User: How does a nanobody hold a largely helical surface that mixes exposed hydrophobic side chains with lysines and asparagines? The target is an 8-oxo-dGTP diphosphatase from the Terrabacteria group.

Target sequence: MINVVAAIIKNKEGKILIAQRNLKKAQGGLWEFPGGKVEYGETQEAAIVREIKEELNMDIKFDECFDEKIYKYPEKTIRLIAINCSMIGDTYEVREHEQIVWVTPDEFFNYKFAPADIYFVNKIVNNK

Starting nanobody: EVQLVESGGGLVQAGGSLRLSCVASGIDISSDVMAWYRQPPGNERDWVATIFEVNIDYADSVKGRFTVSRDNAKNTLYLQMNSLEPEDTATYYCWDAFKPIWGQGTLVTVSS

Here is the predicted structure of the unmutated complex.
Amino acid sequence: MINVVAAIIKNKEGKILIAQRNLKKAQGGLWEFPGGKVEYGETQEAAIVREIKEELNMDIKFDECFDEKIYKYPEKTIRLIAINCSMIGDTYEVREHEQIVWVTPDEFFNYKFAPADIYFVNKIVNNK
Amino acid sequence: EVQLVESGGGLVQAGGSLRLSCVASGIDISSDVMAWYRQPPGNERDWVATIFEVNIDYADSVKGRFTVSRDNAKNTLYLQMNSLEPEDTATYYCWDAFKPIWGQGTLVTVSS
Repeated sequence: MINVVAAIIKNKEGKILIAQRNLKKAQGGLWEFPGGKVEYGETQEAAIVREIKEELNMDIKFDECFDEKIYKYPEKTIRLIAINCSMIGDTYEVREHEQIVWVTPDEFFNYKFAPADIYFVNKIVNNK
Repeated sequence: EVQLVESGGGLVQAGGSLRLSCVASGIDISSDVMAWYRQPPGNERDWVATIFEVNIDYADSVKGRFTVSRDNAKNTLYLQMNSLEPEDTATYYCWDAFKPIWGQGTLVTVSS
């Protein structure tokens, strides 16, 4: 089973960051909550902080686990772990994604999300 | 012309059942993430259920009472609603996440 963390990052206005996957990568152009695989021996907190720093040069605070979903595929099982985070400061640099936007949950419906992220989109909508 | 058209709404007494249909035209929904949402009077739109391939997820408020299914041959999504409660009163919307596109909605009123 592969553990993957995804960040639900809120800014000072309470808006949530969503990121558009690089057009040249798998699922290119689809929107996601940014994150990545948890490395061997790494905590979820360390993984999400590391991934967001690598991808966005953004400092974040781990707040709490929001929810998780297990996806079973023919060749692998993925545990996708959504983590509530807060943006520290106001600086970032989009390094790997096409772009990011800060949105309210009702704006999610304007974006085509990667299938795995839609579960969390819906949980956020209902947790308002 | 791409559209989703919901039907099957109406007035029903608490404890009753309804089946909603969402017929897609101009698009093929068979491999898409499809969902049901509802908007109670005077409130924001809430998520009800999602279907993607064999994966089906329900909001906690409807688990065990509502069932989503899809008939790919008819390009149609269904929502079977059982044990209806007054709190289920809402306009119900079908949504294709991959376009994205909403249906026009069908009103369900559950009387006590």

Model: It has to cover the greasy parts while giving nearby polar groups suitable partners. In the starting model, the binder's framework and CDR loops meet the target's F109, P115 and I118, along with polar residues such as K69 and N122. Numbering is sequential along each chain, with no antibody scheme. Every structure and outcome here comes from computation, not from an experiment.

User: The binder's D28, in CDR1, has no steady contact with the target. How does D28T look for binding?

Model: Unremarkable, with predicted binding about the same. T28 finds no partner either, so the lost charge probably matters little here. The starting design remains the running best.

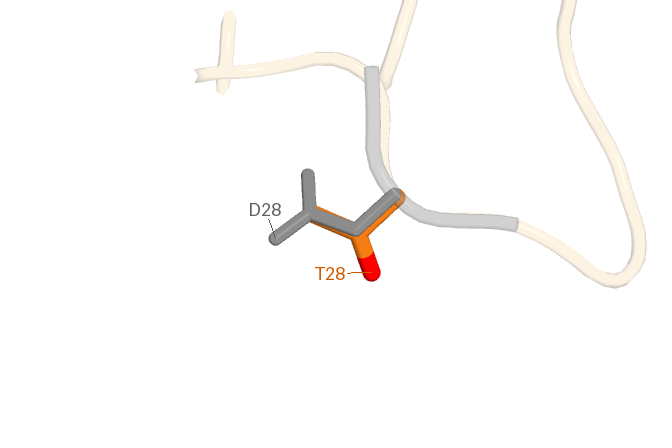
D28T, with no target residue near enough to draw; close-ups show the old side chain in gray, the new in orange and target residues in blue. In every panel, a dashed line is a polar contact in that particular model; only those that persist from model to model count as bonds in the text.

User: D57, in the binder's CDR2, forms a salt bridge with the target's K69 and rests against Y119. Any binding penalty from D57G?

Model: Yes, a large predicted penalty, and the mutant is dropped. It has no reliable placement on the target. Glycine removes the side chain altogether, which presumably costs both the charge pairing and the contact with the ring.

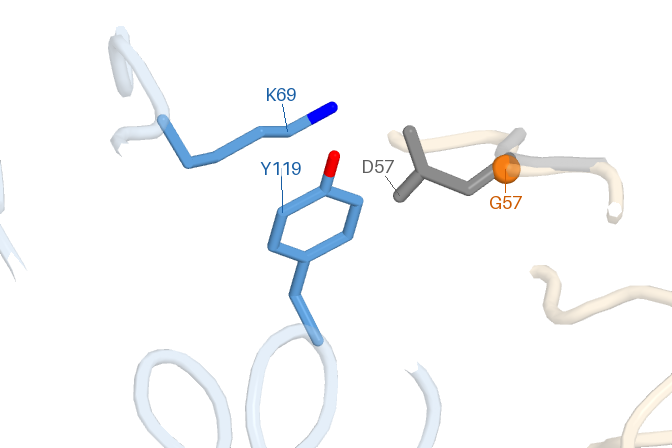
D57G, laid onto the earlier design's pose, with the target's K69 and Y119.

User: The binder's F52, also in CDR2, lies against the target's P115. Good or bad for binding: F52L?

Model: Bad, by the prediction, so F52 stays. The mutant's position on the target is uncertain. Aromatic faces stack well on proline rings, and leucine, though hydrophobic, may be a poor substitute for that flat surface.

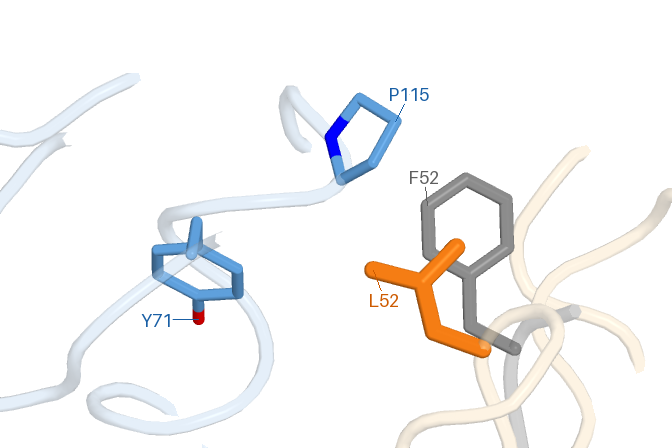
F52L with the target's Y71 and P115.

User: I56, in the binder's CDR2, makes no lasting target contact. Does I56E reduce binding to the target?

Model: No, it increases predicted binding, and this mutant becomes the running best. E56 just grazes the target's K69. No salt bridge is evident, but extra negative charge near that lysine could be favorable.

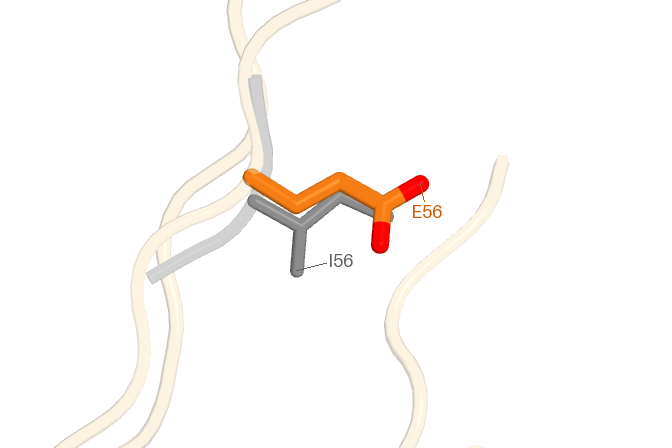
I56E, with no target residue close enough to be drawn.

User: With E56 in place, the binder's D28 still has no steady partner. Does D28T undermine what the running best already does well against the target?

Model: No, it keeps pace in the prediction. T28 again stays out of contact, suggesting that either residue serves on both backgrounds. The running best keeps D28.

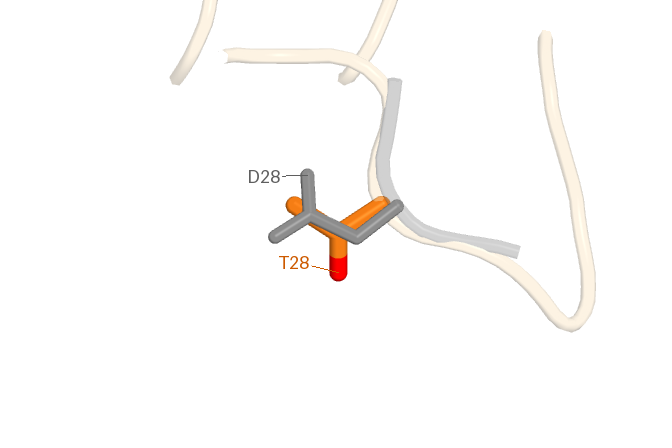
D28T in the design carrying E56, with no target residue within drawing range.

User: The binder's E56 only brushes the target's K69. What happens to binding of the target when the binder carries E56V?

Model: Predicted binding deteriorates sharply, so E56 is retained. No dependable pose emerges. Valine and the original isoleucine are both uncharged and branched near the backbone, and both trail glutamate. Charge or loop shape may be responsible, though such a faint contact hardly explains the size of the drop.

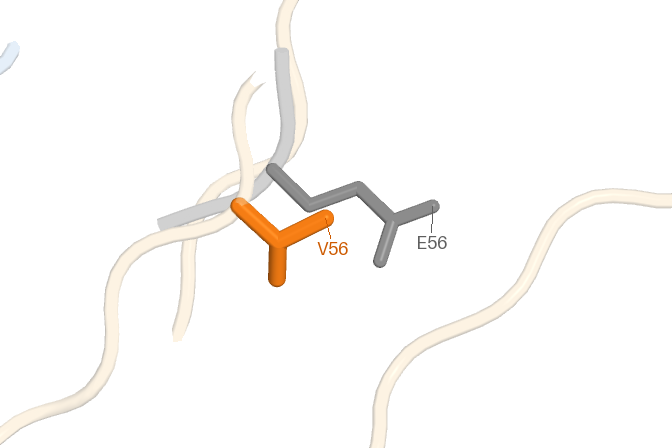
E56V, with no target residue near enough to show.

User: Back to the binder's D57, paired with the target's K69 and touching Y119. How does D57V look for binding?

Model: Very poor; predicted binding falls steeply, and D57 stays. The complex is too uncertain to read new contacts from. Valine could offer the tyrosine a hydrophobic surface, but it has no charge for the lysine, which is probably part of the loss.

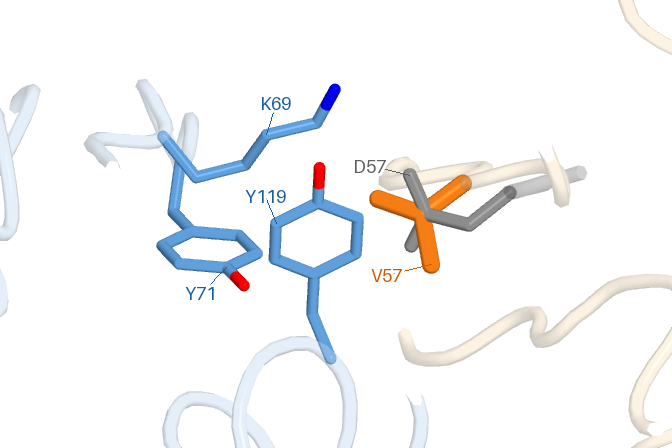
D57V with the target's K69, Y71 and Y119.

User: A97, in the binder's CDR3, lightly touches the target's K112 and I118. Any binding penalty from A97I?

Model: Yes, a heavy one is predicted, and alanine is kept. The mutant lacks a convincing pose. A light contact need not mean spare room: the larger, branched isoleucine may crowd the target or distort CDR3.

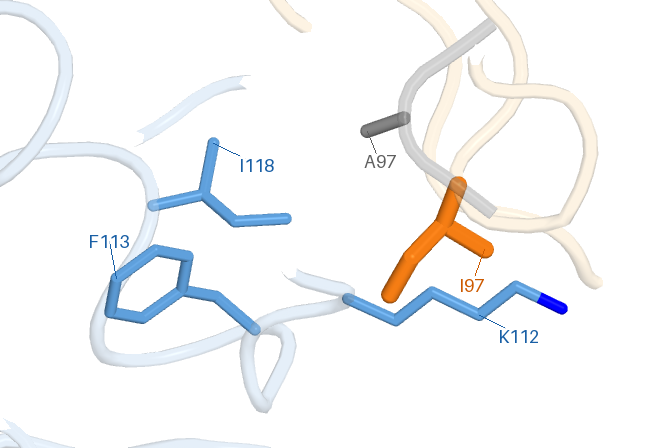
A97I with the target's K112, F113 and I118.

User: Consider the binder's D57 again, with its salt bridge to the target's K69 and its contact with Y119. Good or bad for binding: D57N?

Model: Very bad in the prediction, with no trustworthy pose, so the running best stands. Asparagine has nearly the same size and shape as aspartate but is neutral. That suggests the negative charge itself matters.

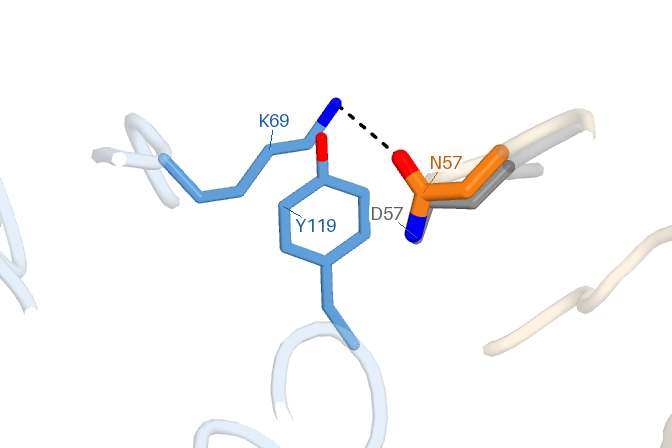
D57N with the target's K69 and Y119.

User: P100, in the binder's CDR3, makes only glancing contact with the target's F109. Does P100W reduce binding to the target?

Model: Yes, it greatly reduces predicted binding and is not carried forward. The model cannot place this mutant with confidence. Tryptophan might seem a natural partner for phenylalanine, but its rigid double ring may be too bulky here.

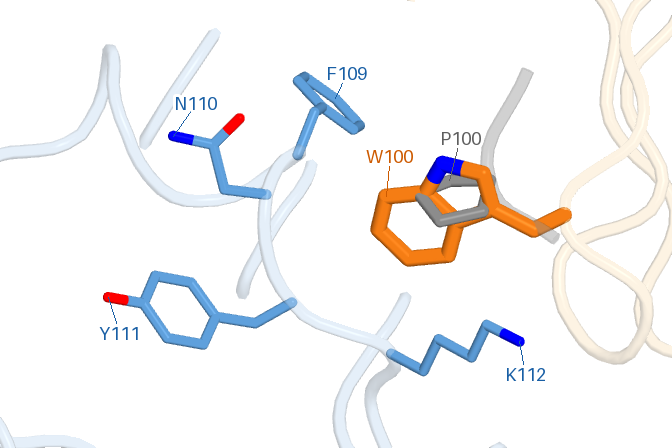
P100W with the target's F109, N110, Y111 and K112.

User: Take the same P100, at the edge of the target's F109. Does P100S undermine what the running best already does well?

Model: Yes, it severely undermines predicted binding, so proline stays. Again the pose is unresolved. Small, polar serine gives up proline's backbone restraint and offers little hydrophobic surface in return, which could explain the loss.

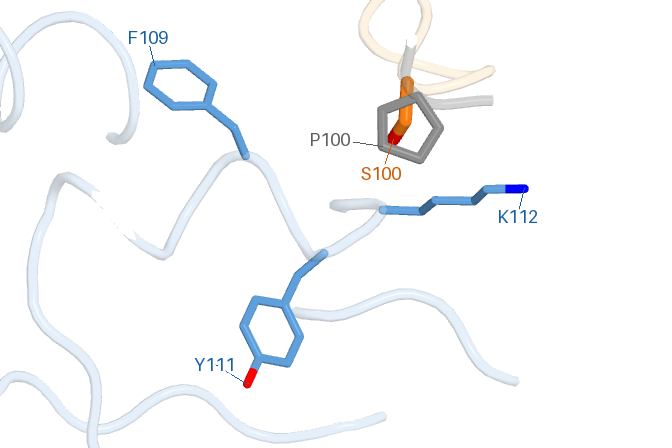
P100S with the target's F109, Y111 and K112.

User: The binder's D57 meets the target's K69 and Y119 with a short acidic side chain. What happens to binding when the binder carries D57E?

Model: Predicted binding deteriorates greatly, no firm pose is found, and D57 is retained. Glutamate keeps the charge but adds a methylene group. Taken with glycine, valine and asparagine, this suggests that the position needs both a negative charge and aspartate's shorter reach.

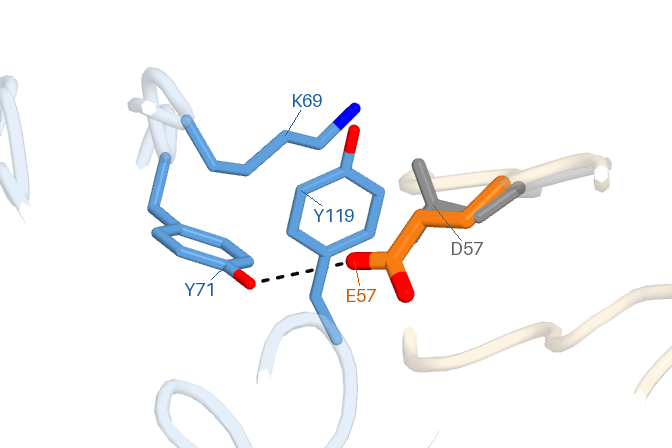
D57E with the target's K69, Y71 and Y119.

User: V54, in the binder's CDR2, has no consistent contact with the target. How does V54E look for binding?

Model: Promising: predicted binding improves, and E54 joins E56 in the running best. E54 has no steady partner either, so contacts do not explain the gain. Longer-range attraction to the target's lysines is one possibility.

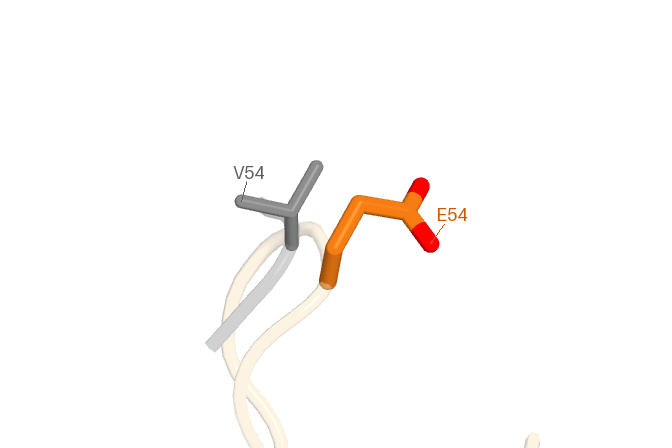
V54E, with no target residue close enough to appear.

User: On this background, the binder's P100 still just skims the target's F109. Any binding penalty from P100L?

Model: None; it's a large predicted bonus, and this mutant is the new running best. L100 settles against the target's N110 and Y111, and elsewhere the binder's framework D60 gains a salt bridge with the target's K123. Leucine plausibly supplies hydrophobic reach that serine lacks, without tryptophan's bulk, although those two were tried before E54 was present.

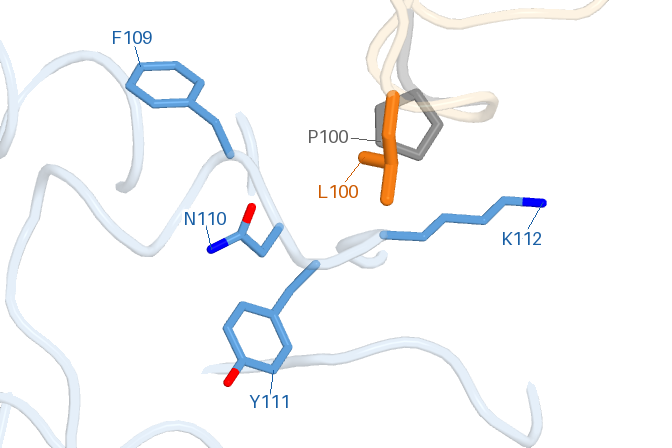
P100L with the target's F109, N110, Y111 and K112.

User: The binder's L100 now nestles against the target's N110 and Y111. Good or bad for binding: L100V?

Model: Bad, by a wide predicted margin, so L100 stays. V100 contacts the target's K112 instead. The binder's F98 picks up the target's I118, while the bridge from D60 to K123 disappears. Valine is shorter and branches closer to the backbone, so it probably cannot reach the same surface. Hydrophobicity alone seems insufficient.

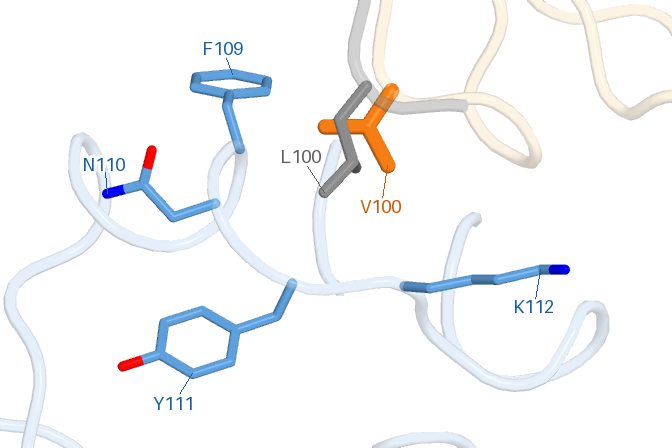
L100V with the target's F109, N110, Y111 and K112.

User: D32, in the binder's CDR1, has no stable contact with the target. Does D32S reduce binding?

Model: No, predicted binding holds at about the same level, and the running best keeps D32. S32 makes no steady contact either. As at position 28, the charge appears dispensable.

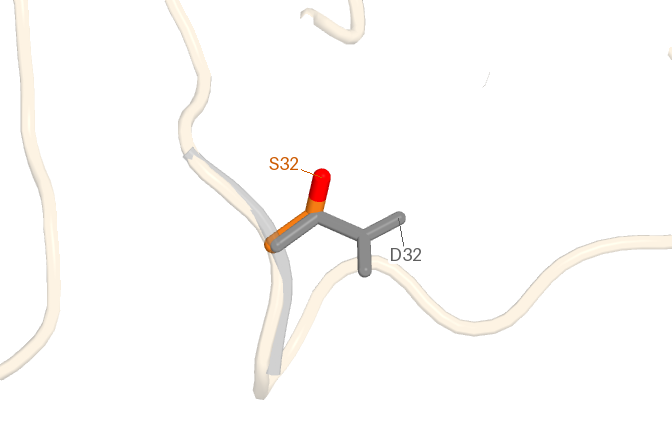
D32S, with no target residue in drawing range.

User: T50, in the binder's CDR2, hydrogen-bonds to the target's N122. Does T50I undermine what the running best already does well?

Model: Yes, it undermines it badly in the prediction, and T50 is kept. I50 leans against the target's I118, but the hydrogen bond is gone. The new hydrophobic contact apparently cannot make up for the missing hydroxyl, and the added bulk may also crowd N122.

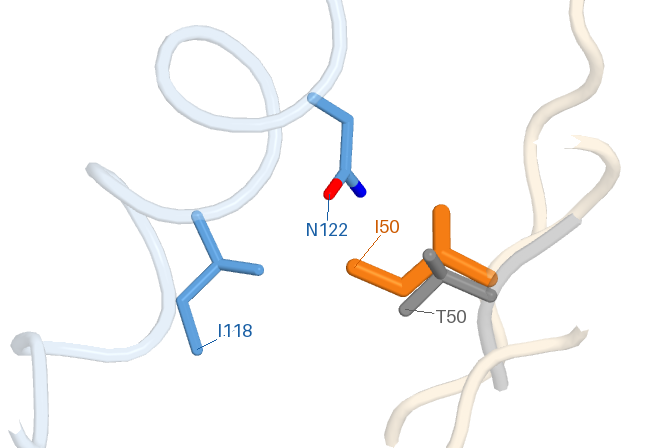
T50I with the target's I118 and N122.

User: A59, in the binder's CDR2, is in slight contact with the target's N126. What happens to binding when the binder carries A59E?

Model: Predicted binding stays roughly level, so the replacement is not adopted. E59 likewise only brushes N126, and the salt bridge between the binder's D60 and the target's K123 is lost. That bridge may therefore be optional, and the gain from L100 need not depend on it.

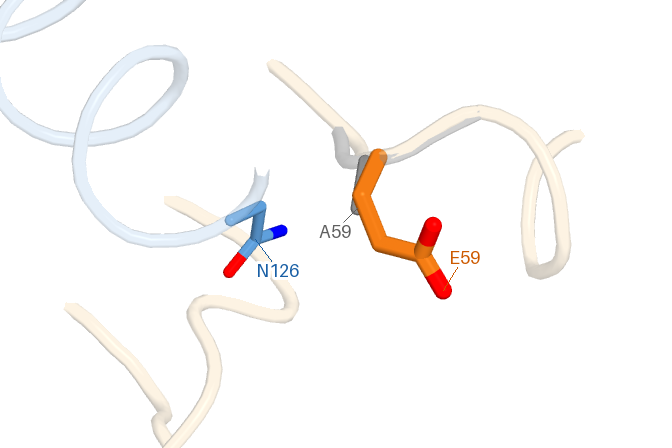
A59E with the target's N126.

User: Which design is best overall?

Model: The one carrying V54E, I56E and P100L. Its predicted binding is far better than the starting design's, and its modelled interface is confident.

Final nanobody: EVQLVESGGGLVQAGGSLRLSCVASGIDISSDVMAWYRQPPGNERDWVATIFEENEDYADSVKGRFTVSRDNAKNTLYLQMNSLEPEDTATYYCWDAFKLIWGQGTLVTVSS

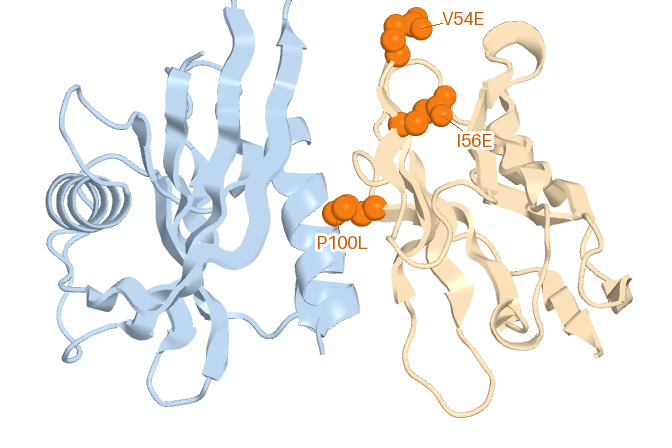
The whole final complex, with the target in pale blue, the binder in pale orange and the side chains that differ from the start as orange spheres.

User: What does this target want from a binder?

Model: The predictions favor hydrophobic cover with precisely placed polar groups. The binder's Y37, W95 and W102 gather around the target's F109, while V33, F52 and F98 cover P115. The binder's W47 lies against Y119 and N122, Y37 also hydrogen-bonds to N122, and E44 pairs with K128 despite sitting near the target's like-charged D106. Of these binder residues only F52 was varied, so the importance of the others is inferred from the model.

The clearest preferences on the binder are aspartate at 57 for the target's K69, threonine's hydroxyl at 50 for N122, an aromatic ring at 52 for P115, small alanine at 97, and leucine at 100 for N110 and Y111. Glutamates at 54 and 56 are favored too, though they make little or no direct contact. Positions 28, 32 and 59 tolerate the replacements tried.

The predictions argue against neutralizing or lengthening D57, putting branched hydrophobic residues at 50, 56 or 97, trading F52 for leucine, and using serine, valine or tryptophan at 100. At the key positions, even a chemically similar side chain can cost much of the predicted binding.